# Reading an interface: a minibinder against a Rhodothermus sorting domain

The target is a T9SS type A sorting domain-containing protein from Rhodothermus marinus, possibly a single domain of it. The site consists mostly of strands and loops, with nonpolar side chains beside a charged stretch. The binder is a 76-residue helical miniprotein.

Target sequence: METLVYARIGTKSYGTPTSLAVETKGMSGRAGIVDVWPHPVRSGVRVSYVVERAGAVALLLYDVLGRQVRQVEEGFQGPGRHLAQLWVADLPAGVYLLRLIVGGQVLDDRPLVVLR

Starting binder: MSSIPRLFLREFREFLEEHADEFRNRDDLRIAFVRFMESFFRRNGIRFRFRTEDWREMYEEFEEIADEFLRRKRNR

Predicted starting complex, target first:
Amino acid sequence: METLVYARIGTKSYGTPTSLAVETKGMSGRAGIVDVWPHPVRSGVRVSYVVERAGAVALLLYDVLGRQVRQVEEGFQGPGRHLAQLWVADLPAGVYLLRLIVGGQVLDDRPLVVLR
Amino acid sequence: MSSIPRLFLREFREFLEEHADEFRNRDDLRIAFVRFMESFFRRNGIRFRFRTEDWREMYEEFEEIADEFLRRKRNR
Repeated sequence: METLVYARIGTKSYGTPTSLAVETKGMSGRAGIVDVWPHPVRSGVRVSYVVERAGAVALLLYDVLGRQVRQVEEGFQGPGRHLAQLWVADLPAGVYLLRLIVGGQVLDDRPLVVLR
Repeated sequence: MSSIPRLFLREFREFLEEHADEFRNRDDLRIAFVRFMESFFRRNGIRFRFRTEDWREMYEEFEEIADEFLRRKRNR
């Protein structure tokens, strides 16, 4: 796993567009958040993510103070692409951090803009 | 020790100055911040990973940048 992290840091961006990523999903092969929409978001947001190793999946949302304001348990998920939804209509407008956890490990983070 | 977050913020400031006419309010700046960050990490082949403290510091710096930008845009 450390070798993969090192290679990612040292590897140039491939520039593959997100819409094309569905076809190239197996080529990239990396766990993480693939897409988040709508963005910016007013009420409900969809999150597409990839799991490489099966495990319990959770999506967390943090405010700018680092406080957890949302948690969605997706349960045990096998390898592959998955879709989740979060409701944010009751949150103040601002920037939040979306975090993907699989098997107790943080796999990816994404900033998220919530509008009124 | 200020590696990636400091470089990002410097490039973001330059981006805002170069494209100042494109941004009118704080929501525009929030969207720009997030989209520029996603582009920055993609260009550098880096997965987005933040400790909570680093996230807070980075966002505090963004708020300062936004305050100054909007102040100058209002003009005295």

All structures and binding outcomes here are computed, not measured. Each step alters the baseline, meaning the best design so far, and is compared with it. Changes always refer to binder residues.

## The faces of helices 2 and 3

Step 1. If you make I31K, predicted binding goes down. In helix 2, I31 rests against target P40, a natural nonpolar pairing. The lysine variant cannot be placed reliably, perhaps because a charged group suits that surface poorly. The baseline keeps I31.

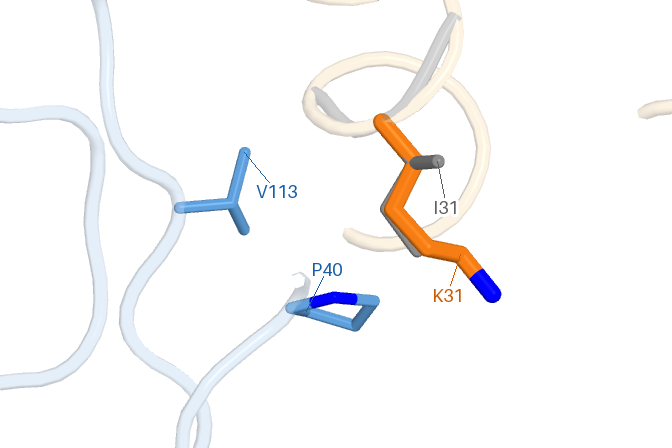
I31K near target P40 and V113, with the old side chain gray, the new one orange and target residues blue. The close-ups each come from a single predicted structure, whose polar contacts are dashed; the description keeps to bonds found in a majority of the models.

Step 2. The V34I/Y59V change is predicted to hurt binding. V34 in helix 2 sits against target H39, P111 and V113, while Y59 in helix 3 covers target V64 and V95. The variant has no dependable binding mode. Crowding at 34 or lost coverage at 59 could be responsible, and both changes are dropped.

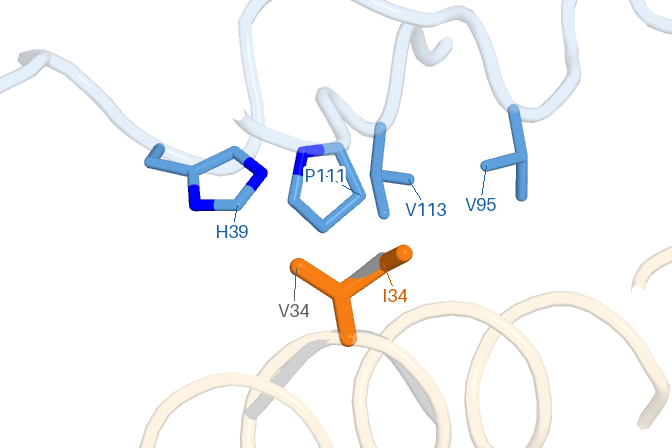
V34I beside target H39, V95, P111 and V113.

Step 3. In the W55K variant, the modelled hold on the target is much weaker. W55 in helix 3 lays its broad ring over target V95, L97 and P111. Lysine is narrow and charged, probably a poor cover for this hydrophobic patch, and the model finds no convincing complex. W55 stays.

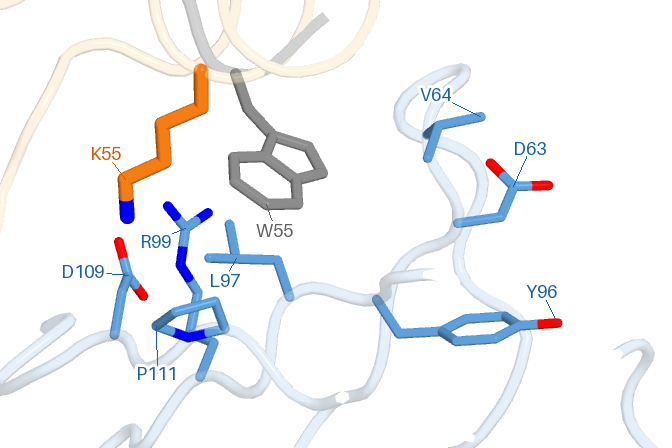
W55K among target V64, Y96, L97 and P111.

Step 4. R42H registers as probably neutral for predicted affinity. Neither side chain at this helix 2 position touches the target consistently. The binder shifts and its V34 leaves target H39, at no evident cost. The baseline stands.

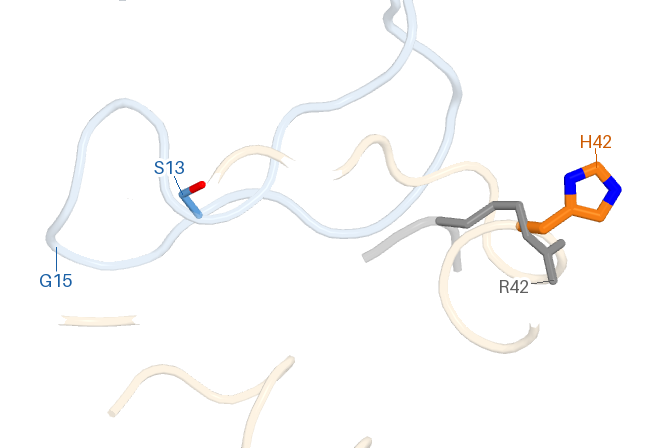
R42H with target S13 and G15.

Step 5. With V34H/R35K, the binder is predicted to hold the target far less firmly. Histidine puts a larger, polar ring in the nonpolar seat of V34, and lysine replaces an arginine that hydrogen-bonds to the backbone of target H39. No trustworthy arrangement emerges. Either change could be at fault, and neither is kept.

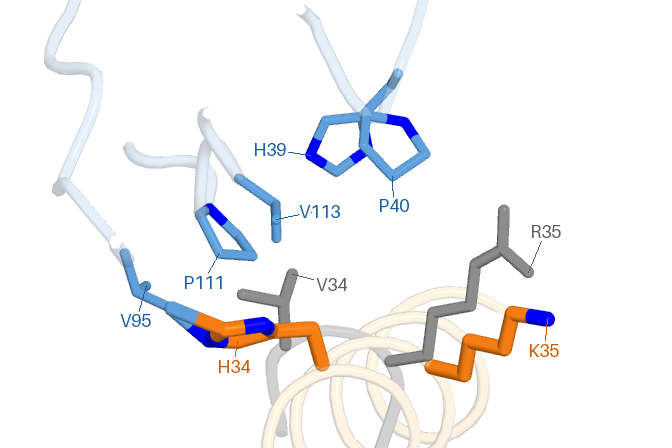
V34H/R35K near target H39, P40, P111 and V113.

## The connecting loop and outlying helix positions

Step 6. If you make F48L, predicted binding goes up. In the loop between helices 2 and 3, F48 leans on target D109, R110 and P111. Leucine touches only D109 but adds a backbone-to-backbone hydrogen bond with it.

The binder also resettles: its V34 reaches target L112, its R47 packs against target D108, and its W55 hydrogen-bonds to the backbone of target D63. The smaller side chain plausibly lets the loop approach the target strand more closely. F48L enters the baseline.

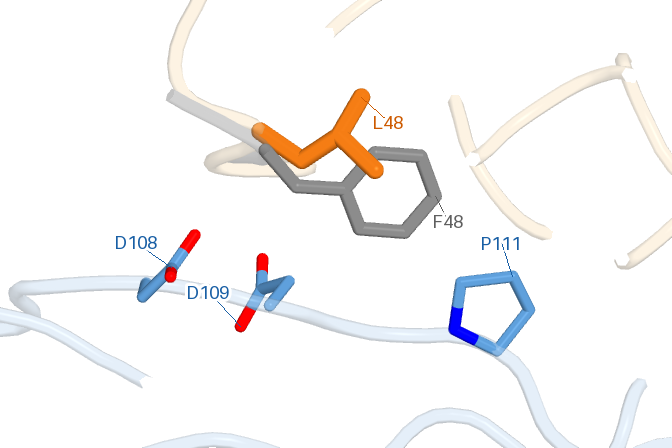
F48L beside target D108, D109 and P111.

Step 7. The F50L change is computed to be about neutral for binding. Leucine gives up this loop position's contact with target L97 but retains the backbone hydrogen bonds to target R99 and D109. As the binder moves, its W55 gains target Y96 and its D27 loses target L115. These trades may cancel, and F50 remains.

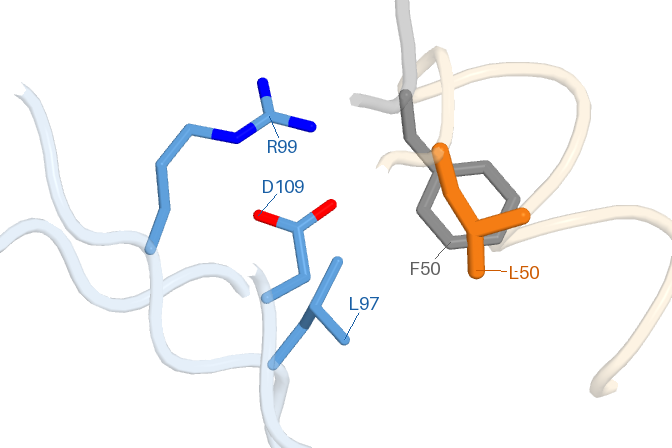
F50L near target L97, R99 and D109.

Step 8. In the F36Q variant, the predicted hold is essentially unchanged. Position 36 is in helix 2, but neither residue there makes lasting contact with the target. The binder shifts without benefit, so the change is left out.

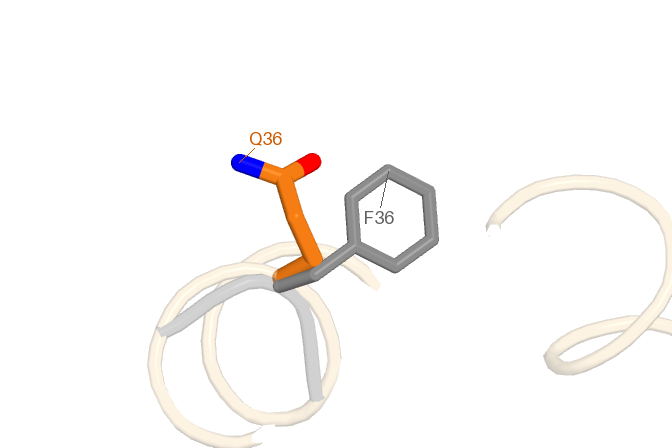
F36Q, with no target residue close enough to draw.

Step 9. E22D looks like a tie in predicted affinity. It shortens an acidic side chain in helix 1, away from the target. The docking position moves, but this residue stays out of contact, and the baseline keeps E22.

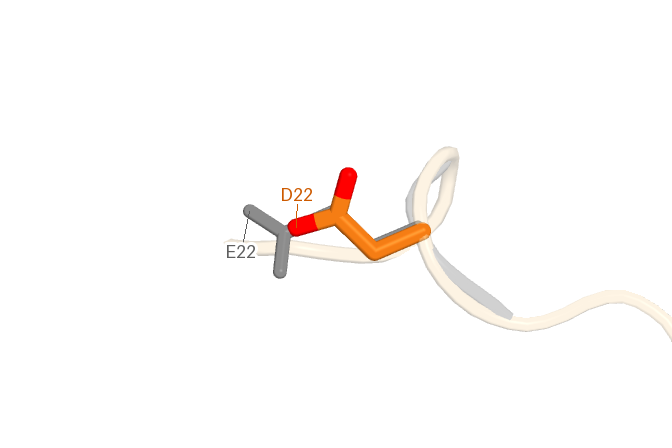
E22D, with no target residue near enough to show.

Step 10. With F50Y, the binder is expected to hold the target less firmly. Tyrosine preserves the contact with target L97 and both backbone partners, and also presses against target D109. However, the binder shifts, losing the L48 hydrogen bond to target D109 and the packing of V34 on target L112 and R47 on target D108.

All of those arrived in step 6. Since leucine is tolerated at 50, the likely trouble is the room the extra hydroxyl needs. F50 is retained.

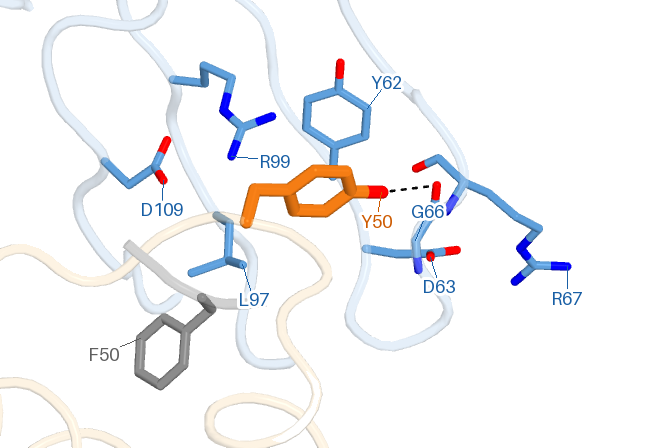
F50Y among target Y62, L97, R99 and D109.

## The hydrophobic centre and its borders

Step 11. If you make I31W/W55D, predicted binding drops sharply. I31 now touches target P40 and V113, while W55 spans target V64, V95 and L97 and bonds to the D63 backbone. The variant cannot be docked with confidence. A short acid in place of tryptophan is a likely culprit, given step 3, but bulk at 31 may contribute. Both are discarded.

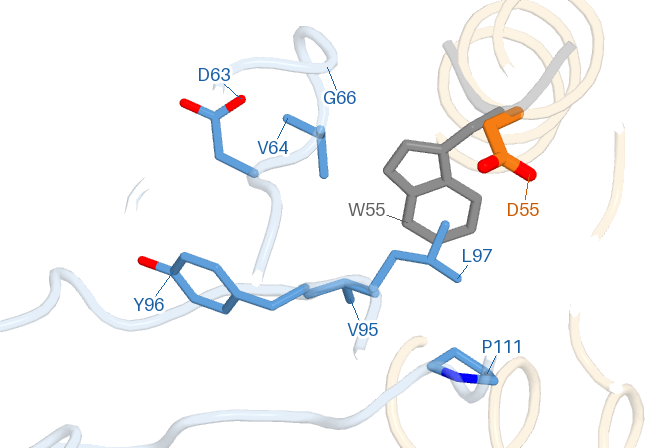
W55D near target D63, V64, V95 and L97.

Step 12. The V34A change is about neutral for modelled binding. Alanine keeps target P111 but loses H39, L112 and V113, and binder I31 also slips off target V113. The contacts do not explain why so much loss costs so little. Position 34 apparently tolerates shrinking, though the baseline keeps valine.

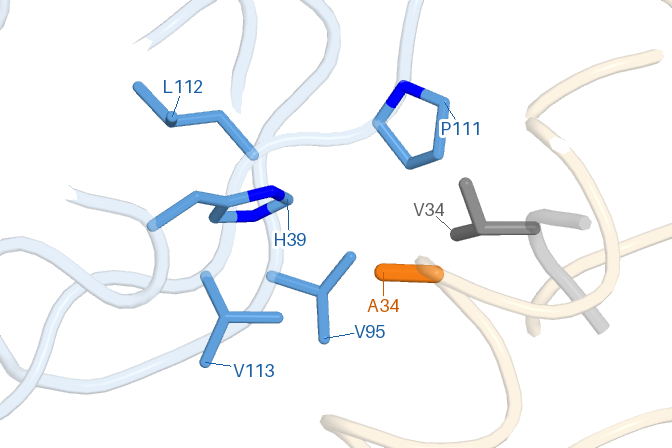
V34A facing target H39, P111, L112 and V113.

Step 13. In the T52I variant, the predicted hold is much stronger. In helix 3, threonine touches only target G66. Isoleucine keeps that contact and reaches target Y62, and the repositioned binder brings its R56 against G66 too.

Glycine has no side chain, so it leaves a neighbouring aromatic ring accessible. A larger nonpolar group probably fills this space better than a small polar one. T52I is carried forward.

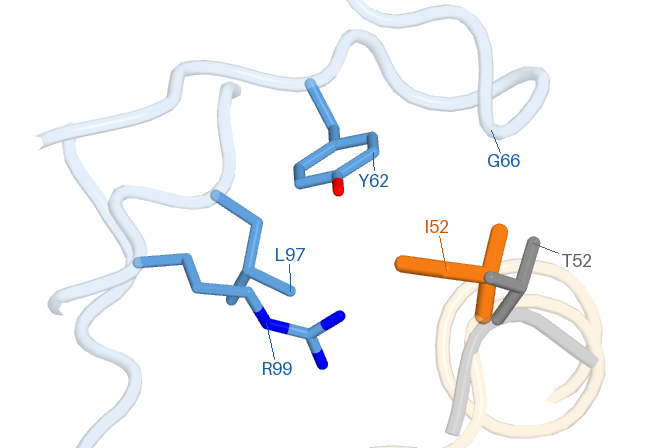
T52I beside target Y62 and G66.

Step 14. E38I/I52M signals a gain in predicted affinity. In helix 2, E38 forms a salt bridge with target R110, whereas isoleucine packs against both R110 and P111. Methionine at 52 keeps target Y62 and G66. The binder moves, its F40 leaving target I9 and its R56 leaving target G66.

Exposed salt bridges often contribute little, so nonpolar packing may be a good trade, but the flexible methionine could equally supply the gain. Both changes join the baseline.

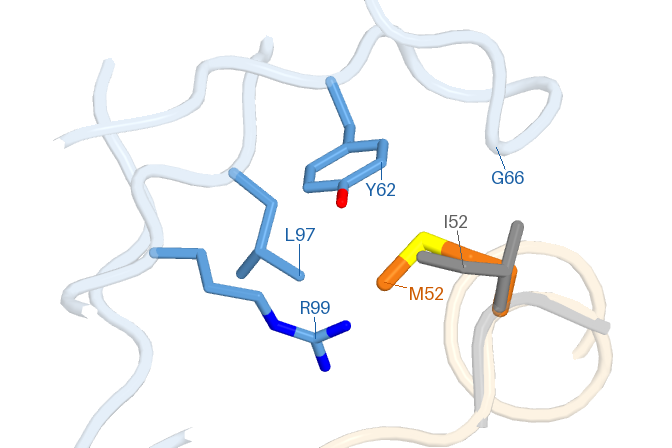
I52M beside target Y62 and G66.

## The loop, the central patch and the rim

Step 15. With F50L, now on the newer baseline, the binder is predicted to hold about as firmly. This time leucine retains target L97 as well as the backbone bonds to target R99 and D109. An aromatic ring seems unnecessary here, but removing it earns nothing, and F50 stays.

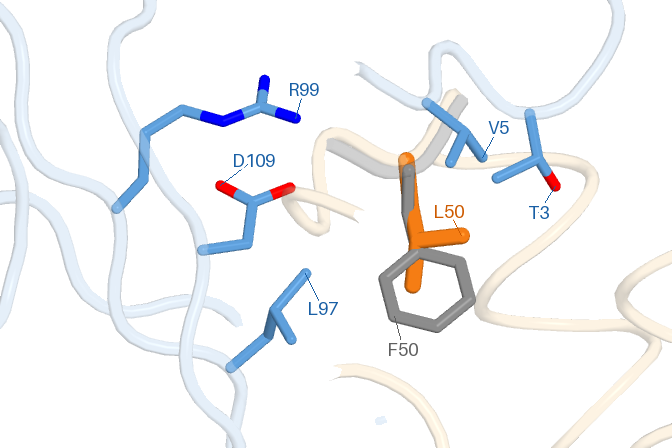
F50L with target L97, R99 and D109.

Step 16. If you make W55Y, predicted binding falls steeply. Tryptophan now covers target V64, V95, Y96, L97 and P111 and hydrogen-bonds to the D63 backbone. Even with tyrosine, the model cannot settle on a complex. Aromatic character alone appears insufficient: the size of the indole and the placement of its NH may both matter. W55 is kept.

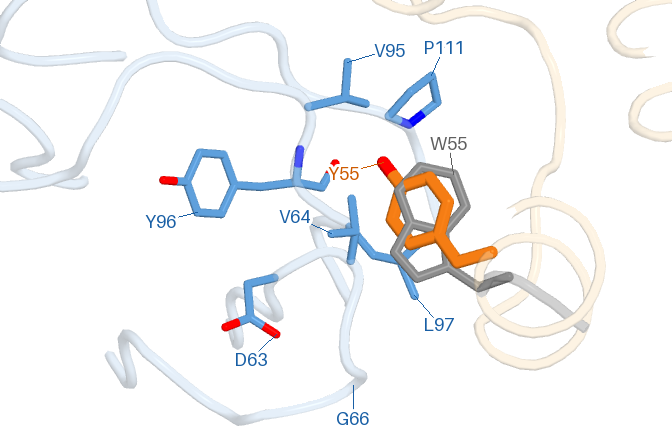
W55Y among target D63, V64, V95, Y96, L97 and P111.

Step 17. The R30M/R76Q change is predicted to help binding. In the baseline, R30 of helix 2 touches only target V95. After a shift, methionine lies across target G94, V95 and V113, an uncharged surface suited to a flexible hydrophobic chain. Position 76, at the C terminus, has no regular target contact either way. M30 is the likelier source of the gain, though it is not tested alone. Both are adopted.

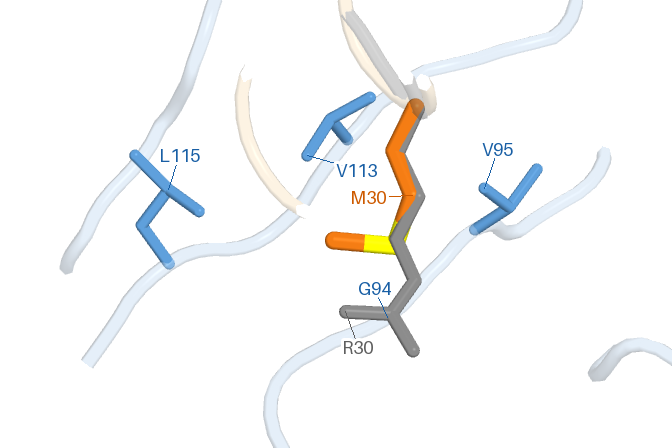
R30M over target G94, V95, V113 and L115.

Step 18. In the I4L/R49I variant, the modelled hold is about the same. In helix 1, leucine gains a contact with target Y6. In the loop, isoleucine keeps the contact R49 makes with target V106 and adds L107. The shifted binder, however, loses the R47 hydrogen bond to the backbone of target G29 and the L48 packing against target D109. Gains and losses may offset, and the baseline stands.

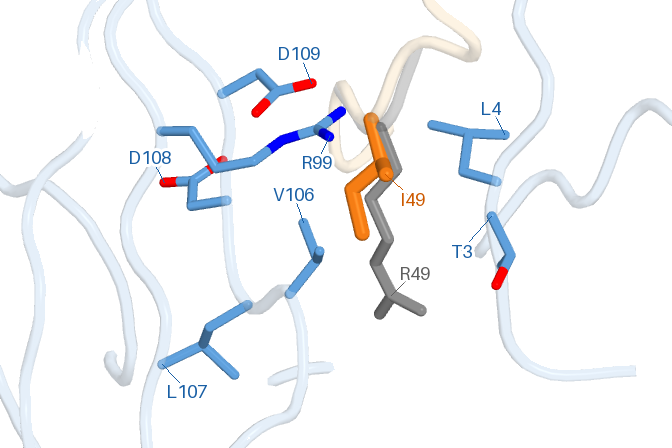
R49I near target V106, L107 and D109.

Step 19. I38F/R49V signals a loss in predicted affinity. Phenylalanine keeps target R110 but loses P111, while valine at 49 still touches target V106. Binder W55 picks up target P111, but the R47 and L48 contacts lost in step 18 disappear again. Because those losses were tolerated there, the ring at 38 is a reasonable suspect, although neither change is isolated. Both are dropped.

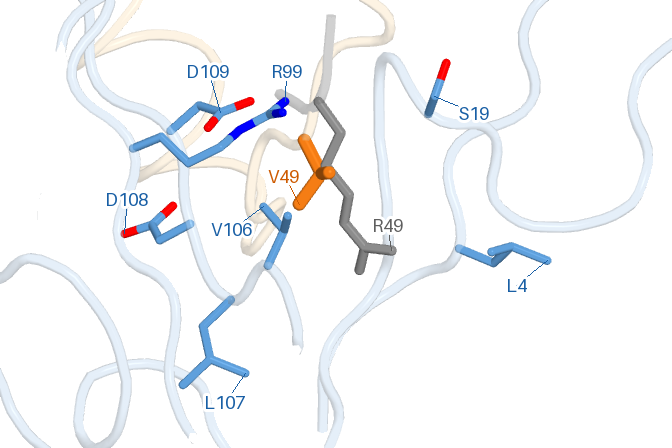
R49V near target V106, L107 and D109.

## The assembled interface

The best design comes from step 17. It carries R30M, E38I, F48L, T52M and R76Q relative to the start, and is predicted to bind far better, with a confidently modelled interface.

Final binder: MSSIPRLFLREFREFLEEHADEFRNRDDLMIAFVRFMISFFRRNGIRLRFRMEDWREMYEEFEEIADEFLRRKRNQ

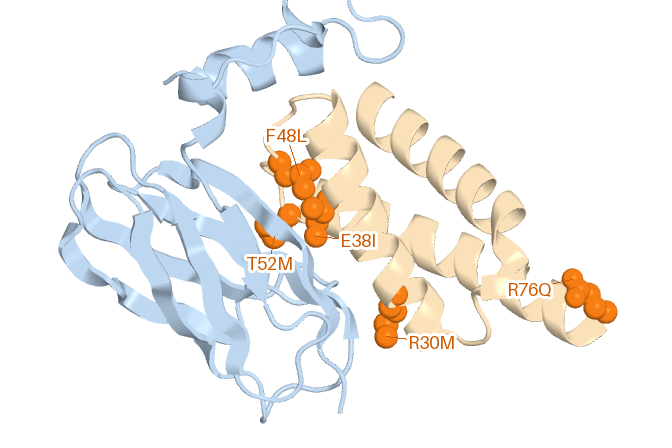
The final complex, with the target pale blue, the binder pale orange and side chains that differ from the start as orange spheres.

Against this target, the predictions favor tryptophan at binder position 55, covering target V64, V95, Y96 and L97 and bonding to the D63 backbone. Nearby, they favor isoleucine or methionine at 52, against target Y62 and G66. Binder Y59 also covers target V64 and V95, though its contribution is never isolated.

Along helix 2, the favored face is largely nonpolar: methionine at 30 over target V95 and V113, isoleucine at 31 against target P40, valine or alanine at 34, and isoleucine at 38 against target R110 and P111. Support for 30 and 38 comes only from paired changes.

In the loop, the predictions favor leucine at 48 and phenylalanine or leucine at 50, with backbone hydrogen bonds to target R99 and D109. They argue against lysine at 31, tyrosine at 50 and every tested replacement of W55, and more tentatively against bulky rings at 31, 34 and 38.